Researcher: The target is a 5-hydroxyisourate hydrolase from Bacillaceae, possibly one domain of it, an enzyme family linked to urate breakdown. The binder is a 71-residue miniprotein.
Target sequence: MALTTQVLDLTHGKPAENVLVELYMRHEQSFQRELINANYTNTEGLLEAPLLTEKQMMKADYEILFYIGDYFRKKNLELEEPVFLDIIPIRFGINDETSHYHVPLHVSTWGYQIYQEKLS
Starting binder sequence: NKERRERRRKYRRLSRKYRRYIRRRARQLERHLANKKSMSKAEKREAKARMMTLLIEFFLKRPGSVEVRAQ

Backbone model:
């Protein structure tokens, strides 16, 4: 049981290495968010540790920030400023803390898709 | 070419929904690259091939992503 992610760079056809990924827990009444975890993706576009471990899993509202602007700036010197996509926020809820959640991001300089497979 | 044939073979092993997803991403890439003056026609084809290979390999690793039915 964990929350995991993977980042794929569709523009360059490879996993996105060294993307900063931050996880926040959102608080319903305070307009504030609490930083839970932060790490950089590895050579496979994965995090070395899950964003939420089994012990950290809890029913709550969350937000993941993917810092793709910094990533693409390193890859393409021709990018205009400000970049079109700088930070991608994904807001979601977990209502079953006994499940495994994988939230892969497929990203390009012109758009992104959150892929979510419904296993049957 | 051997690489193209292998990519096509792996692609056909995927479910219809994953093949459709990959085709949509390929069309989006093609549209974006159509206006890119700094890339040759050959470079655009290679970029598309790399992206398709990346997604095919991604989906082949996922449980339940491979169909056993004939394509």
């Amino acid at each position: 049981m964990a929350l995991t992610t993977q980042v794929l760079d569709l523009t360059h056809g490879k996993p996105a290495e060294n993307v900063l990924v931050e996880l926040y827990m959102r608080h319903e009444q305070s307009f504030q968010r609490e930083l839970i975890n932060a790490n950089y993706t590895n050579t496979e576009g994965l995090l070395e540790a899950p964003l939420l471990t089994e012990k950290q899993m809890m029913k709550a509202d969350y937000e993941i920030l993917f810092y793709i602007g910094d990533y693409f700036r390193k890859k393409n010197l021709e990018l205009e400023e400000p970049v079109f996509l700088d930070i991608i926020p994904i807001r979601f809820g977990i209502n079953d803390e006994t499940s495994h959640y994988h939230v892969p991001l497929h990203v390009s300089t012109w758009g992104y898709q959150i892929y979510q497979e419904k296993l049957s | 070419n051997k690489e193209r044939r292998e990519r096509r073979r792996k692609y056909r092993r995927l479910s219809r929904k994953y093949r459709r997803y990959i085709r949509r991403r390929a069309r989006q890439l093609e549209r974006h690259l159509a206006n890119k003056k700094s890339m040759s026609k050959a470079e655009k084809r290679e970029a598309k091939a790399r992206m398709m290979t990346l997604l095919i390999e991604f989906f082949l690793k996922r449980p339940g992503s491979v169909e056993v039915r004939a394509q």
How does the starting design sit?

Modeller: In the predicted complex, binder helices 2 and 3 and the loop after them cover target strands and loops. From helix 2, binder Tyr21 hydrogen-bonds to target His106, Tyr18 meets target Tyr115 and Glu117, and Leu29 and His32 lie against target Trp110. From helix 3, binder Leu54, Leu55 and Phe58 cover a patch around target Leu8, Leu10 and Pro15, while Phe59 meets Tyr115. In the loop, binder Arg62 forms a salt bridge with target Glu117.

Researcher: How firm is any of this?

Modeller: It is all computed: a structure prediction model supplies the poses, and its interface score, not an assay, decides how each variant fares. Whether any design truly binds is unknown.

Researcher: Start with a double edit, His32Phe on helix 2 and Arg50Thr on helix 3. Does it favour binding or disfavour it?

Modeller: Disfavours it, strongly, in the prediction. Binder His32 packs against target Trp110 in the baseline, and Arg50 only grazes His12 and Gly13. In the variant, neither new side chain is placed reliably. The pair can't be separated, so neither edit takes the blame alone. The starting design remains the baseline.

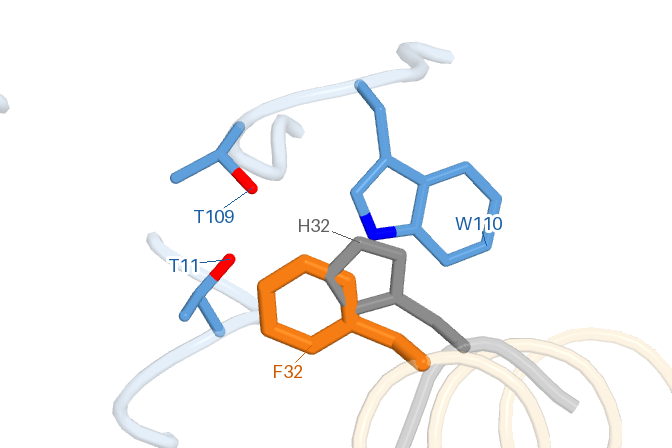
Close-up of His32Phe near target Thr11, Thr109 and Trp110, with the old side chain gray, the new one orange and the target's residues blue. Only one of the repeated predictions is pictured each time, with dashes for its possible hydrogen bonds; a bond that most other predictions lack is treated as absent in the text.

Researcher: With Tyr21Thr, on helix 2, is binding to the target tightened or loosened?

Modeller: Loosened, by the look of the prediction. Binder Tyr21 both hydrogen-bonds to and packs on target His106; Thr21 holds no lasting contact. Threonine keeps a hydroxyl but has no ring, so it is probably too small to do both jobs. Binder Tyr18 also loses Tyr115, and Leu54 loses Pro15. The baseline is unchanged.

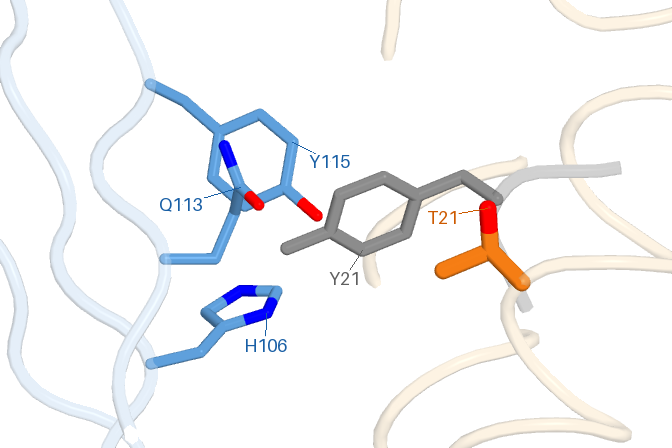
Close-up of Tyr21Thr beside target His106, Gln113 and Tyr115.

Researcher: Is the His32Leu variant worse at binding the target than the baseline?

Modeller: Yes, it is predicted to be far worse. The histidine's packing on target Trp110 gives way to a leucine whose position the model can't settle. Leucine is greasy but neither aromatic nor polar, which may suit this tryptophan poorly. The baseline keeps His32.

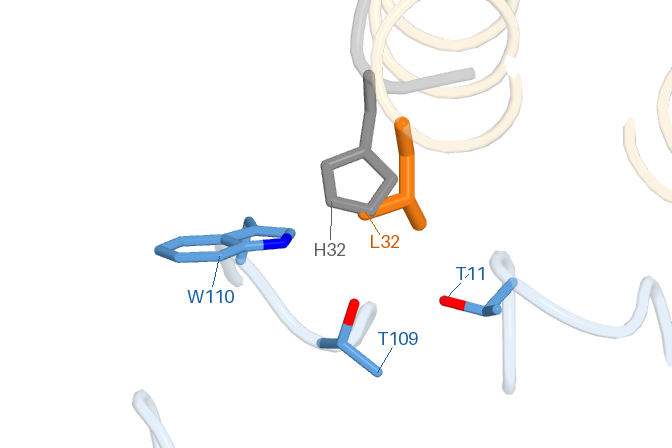
Close-up of His32Leu near target Thr11, Thr109 and Trp110.

Researcher: Would Tyr21Ser together with Leu54Phe, on helices 2 and 3, tighten or loosen the grip on the target?

Modeller: Loosen it, by a wide margin in the prediction. Baseline Tyr21 holds target His106, and Leu54 nestles among target Leu8, Gly13, Lys14 and Pro15. Both replacements are left without a dependable placement. Serine probably falls short just as threonine does, but the larger phenylalanine can't be judged separately here. The baseline stands.

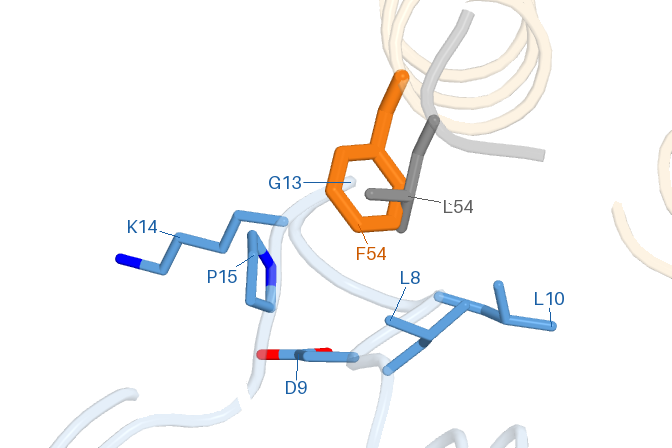
Close-up of Leu54Phe beside target Leu8, Asp9, Leu10, Gly13, Lys14 and Pro15.

Researcher: Does Tyr21Ala with Pro63Gln, the second edit being in the loop, reduce binding to the target?

Modeller: Yes, the prediction has it reduced. Ala21 drops the contacts with target His106, while residue 63 has no lasting contact before or after. Binder Tyr18 loses Tyr115 and Leu54 loses Pro15. Some contacts appear: binder Arg25 hydrogen-bonds to Tyr115, Arg50 packs on Gly13, and Arg62 hydrogen-bonds to the backbone of Gln116. They evidently don't compensate. Alanine's lack of ring and hydroxyl is a likely factor, though the edits came together. The baseline is kept.

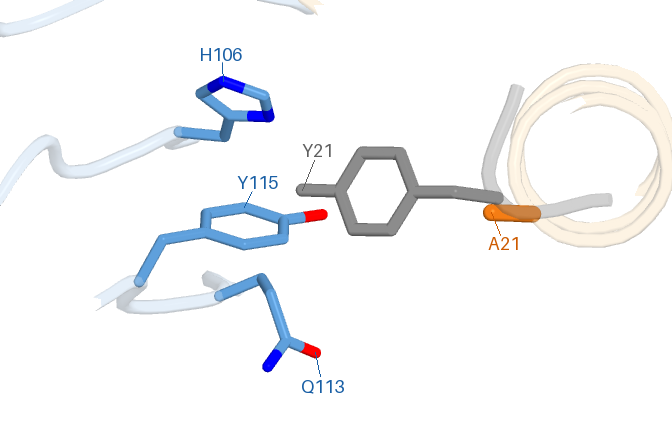
Close-up of Tyr21Ala beside target His106, Gln113 and Tyr115.

Researcher: Would Phe58Trp with Ser65Ala, on helix 3 and in the loop, hurt the binder's grip on the target?

Modeller: No, it is predicted to improve it. Trp58 keeps the packing on target Leu8, Pro104 and His106, and exchanges packing on Gln6 for a hydrogen bond to it. Tryptophan stays aromatic while adding a polar group, which plausibly helps. Residue 65 has no lasting contact either way, but its share can't be isolated. Both edits go into the new baseline.

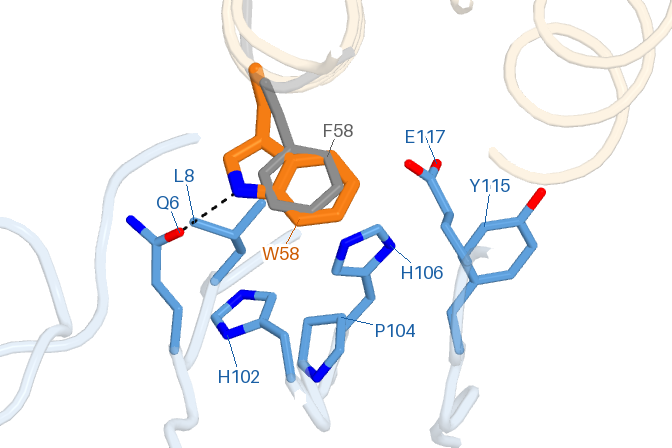
Close-up of Phe58Trp beside target Gln6, Leu8, His102, Pro104, His106, Tyr115 and Glu117.

Researcher: On that baseline, does Leu55Glu, on helix 3, favour binding or disfavour it?

Modeller: Disfavours it, heavily, as predicted. Binder Leu55 packs on target Leu10 and His106, and the model finds no trustworthy position for Glu55. A negative charge is probably costly beside greasy Leu10. Leu55 stays in the baseline.

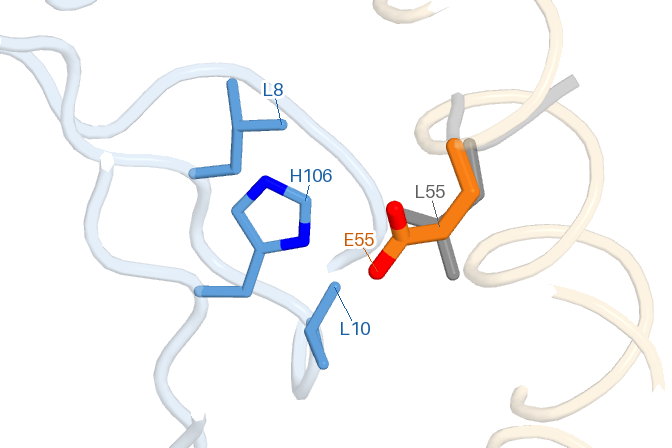
Close-up of Leu55Glu beside target Leu8, Leu10 and His106.

Researcher: With Phe59Asn, also on helix 3, is binding tightened or loosened?

Modeller: Loosened, and greatly, by the look of the prediction. Phe59 packs on target Tyr115; Asn59 makes no stable contact, and binder Tyr18 lets go of Tyr115 too. Asparagine is small and polar, so it likely can't replace the ring's greasy surface. The baseline doesn't move.

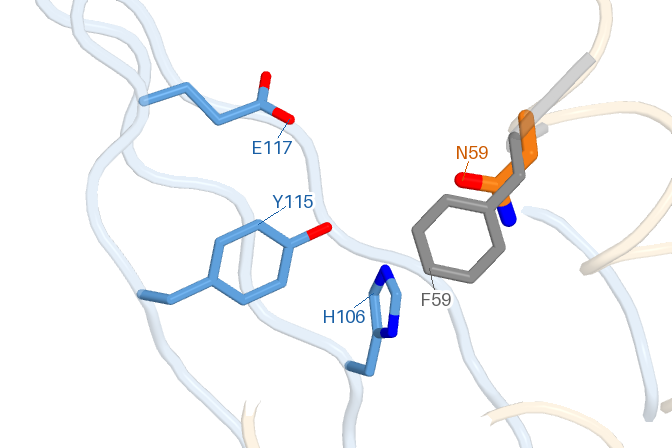
Close-up of Phe59Asn beside target His106, Tyr115 and Glu117.

Researcher: Is the Leu55Ala variant worse at binding the target than the baseline?

Modeller: Yes, far worse in the prediction. The leucine's packing on target Leu10 and His106 is replaced by an alanine with no reliable pose. Alanine is uncharged but much smaller, so it probably leaves that surface underfilled. Leu55 is retained.

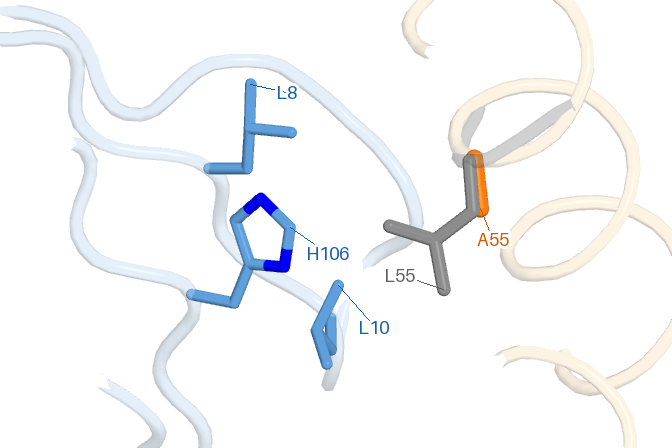
Close-up of Leu55Ala, with the variant laid onto the earlier design's pose, beside target Leu8, Leu10 and His106.

Researcher: Would Leu29Phe, on helix 2, tighten or loosen the grip on the target?

Modeller: Neither, likely, according to the prediction. Phe29 still packs on target Trp110 and adds Thr11, but binder Arg25 gives up its packing on Leu10. The gain and the loss may roughly cancel. The edit isn't carried forward, so the baseline keeps Leu29.

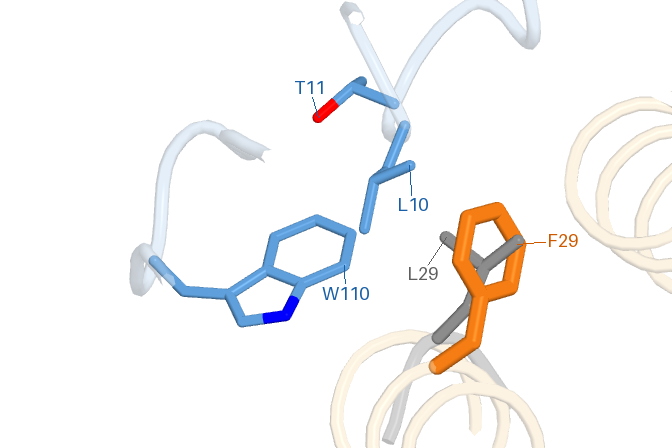
Close-up of Leu29Phe beside target Leu10, Thr11 and Trp110.

Researcher: Does Arg50Glu, on helix 3, reduce binding to the target?

Modeller: Yes, it is predicted to reduce it. The edit reverses the side chain's charge, yet both versions only brush target His12 and Gly13. The contacts don't explain the drop. Arg50 stays in the baseline.

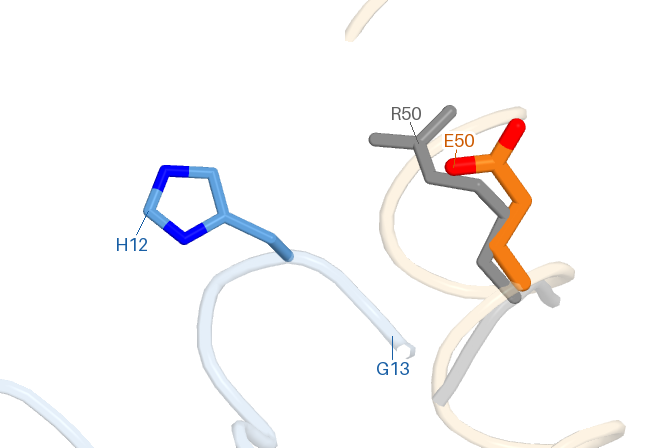
Close-up of Arg50Glu beside target His12 and Gly13.

Researcher: Would His32Tyr with Arg62Ala, on helix 2 and in the loop, hurt the binder's grip on the target?

Modeller: Yes, the prediction is that it would weaken binding. In this baseline, binder His32 both hydrogen-bonds to and packs on target Trp110. Tyr32 keeps the packing but hydrogen-bonds to Thr109 instead. Ala62 loses the salt bridge with Glu117, as an uncharged side chain must. Binder Arg50 gains a hydrogen bond to the backbone of His12, without rescuing the variant. Which edit does the harm is unresolved, and the baseline takes neither.

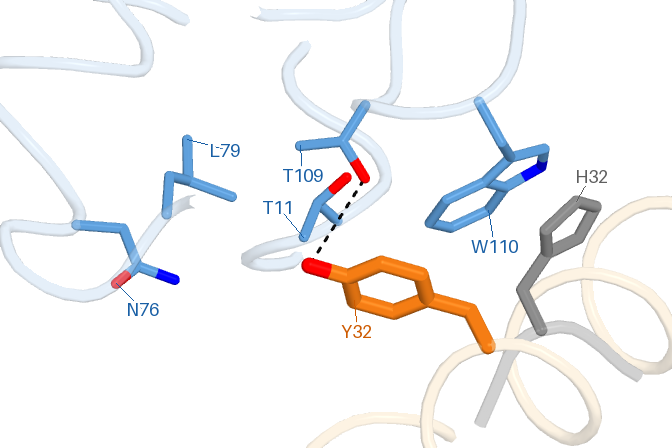
Close-up of His32Tyr beside target Thr11, Asn76, Leu79, Thr109 and Trp110.

Researcher: Does Tyr21Leu favour binding or disfavour it?

Modeller: Disfavours it, by a large predicted margin. Tyr21 now packs on target His106, Gln113 and Tyr115 as well as hydrogen-bonding to His106; Leu21 merely skims Tyr115. Leucine has bulk but no hydroxyl or ring, so greasy size alone seems insufficient. Binder Arg25 gains a hydrogen bond to Gln113, but Tyr18 loses Tyr115 and Leu54 loses Pro15. Tyr21 remains.

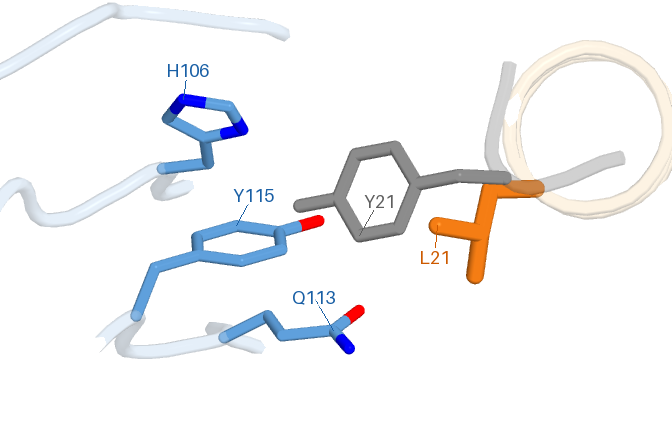
Close-up of Tyr21Leu beside target His106, Gln113 and Tyr115.

Researcher: With Arg62Asn, in the loop, is binding tightened or loosened?

Modeller: Tightened, by the look of the prediction, even though the salt bridge with target Glu117 disappears. Asn62 touches His102 and Glu117 only lightly. Elsewhere, binder Arg50 hydrogen-bonds to the backbone of His12, Phe59 packs on His106 and Ala65 packs on Tyr115, while Tyr18 loses Tyr115. Those gains may outweigh the lost charge pair. Asn62 joins the baseline.

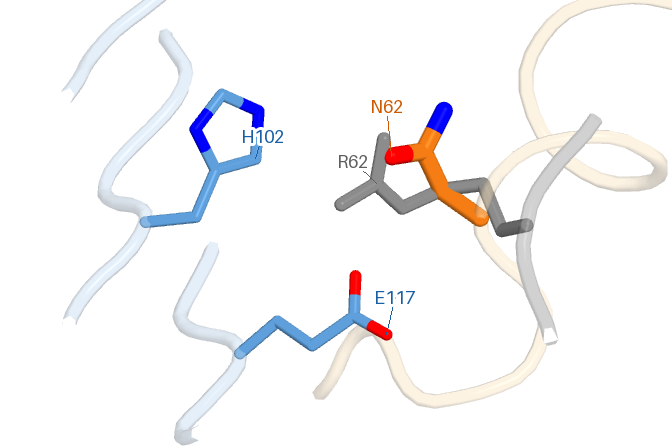
Close-up of Arg62Asn beside target His102 and Glu117.

Researcher: Is the Glu67Tyr variant, edited in the loop, worse at binding the target than this baseline?

Modeller: Yes, it is predicted to be worse. Glu67 packs on target Gln113 and Tyr115; Tyr67 keeps only Tyr115. Losing the contact with polar Gln113 may be part of the cost. The baseline keeps Glu67.

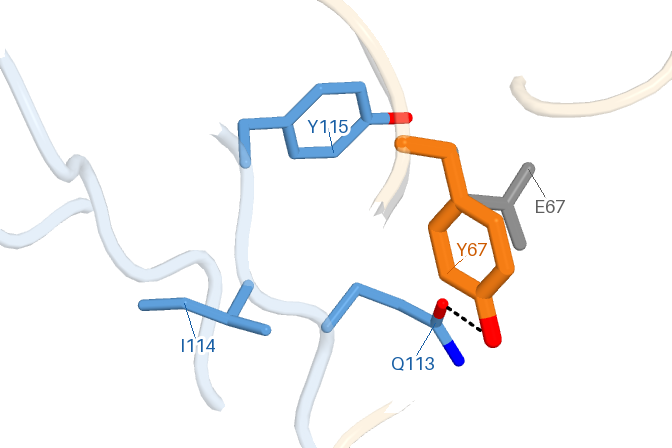
Close-up of Glu67Tyr beside target Gln113, Ile114 and Tyr115.

Researcher: Would Arg25Gln, on helix 2, tighten or loosen the grip on the target?

Modeller: Tighten it, the prediction says. Gln25 packs on target Leu10 just as the arginine does, but without a charge, which may sit more easily beside a greasy residue. Binder Arg50 also packs on Gly13, and the backbone of Gly64 hydrogen-bonds to Glu117. Gln25 is carried forward.

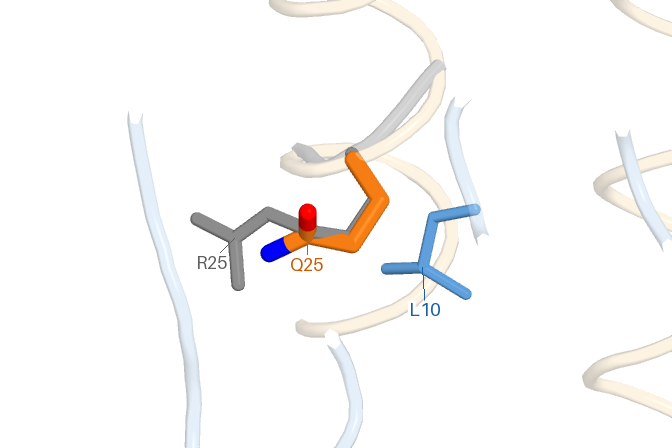
Close-up of Arg25Gln beside target Leu10.

Researcher: Which design is the overall best?

Modeller: This last one, carrying Arg25Gln, Phe58Trp, Arg62Asn and Ser65Ala. It is predicted to be far better than the starting design, with a confidently modelled interface.
Final binder sequence: NKERRERRRKYRRLSRKYRRYIRRQARQLERHLANKKSMSKAEKREAKARMMTLLIEWFLKNPGAVEVRAQ

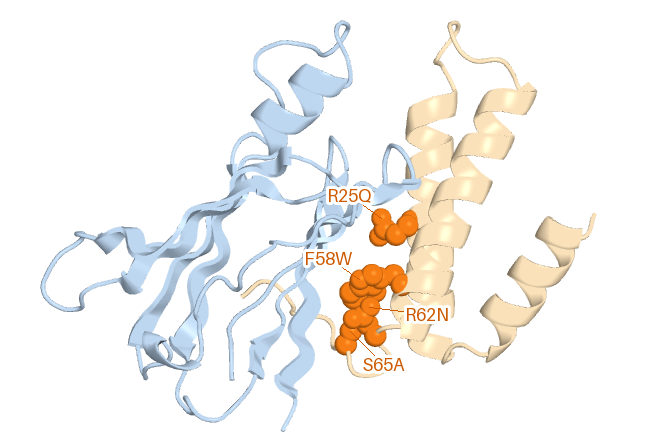
The whole final complex, with the target pale blue, the binder pale orange and the side chains that differ from the start as orange spheres.

Researcher: So what does this target want from a binder?

Modeller: The predictions favour a greasy core on helix 3. Position 55 wants leucine, not something charged or small, and 59 wants an aromatic ring rather than asparagine. Tryptophan at 58 looks promising, though it arrived with Ser65Ala. Leu54 fits its pocket in the final model, but its only replacement was tested alongside a harmful edit.

Researcher: And around that core?

Modeller: On helix 2, position 21 wants tyrosine, with both ring and hydroxyl, against target His106; threonine and leucine fail alone, serine and alanine in company. Histidine is the best choice seen at 32, facing Trp110, though only leucine was tried there by itself. Position 29 accepts leucine or phenylalanine, and 25 prefers neutral glutamine to arginine. Arginine beats glutamate at 50, for reasons the contacts leave open.

Researcher: What about the loop?

Modeller: Asparagine is favoured over arginine at 62, so a salt bridge with Glu117 isn't essential; alanine there remains unresolved. Glutamate is preferred to tyrosine at 67. In the final model, the backbone of binder Gly64, Val66 and Val68 also hydrogen-bonds along target residues 113 to 117, so that stretch is worth keeping free to pair. Above all, avoid trading away the contacts with His106, Leu10 and Tyr115.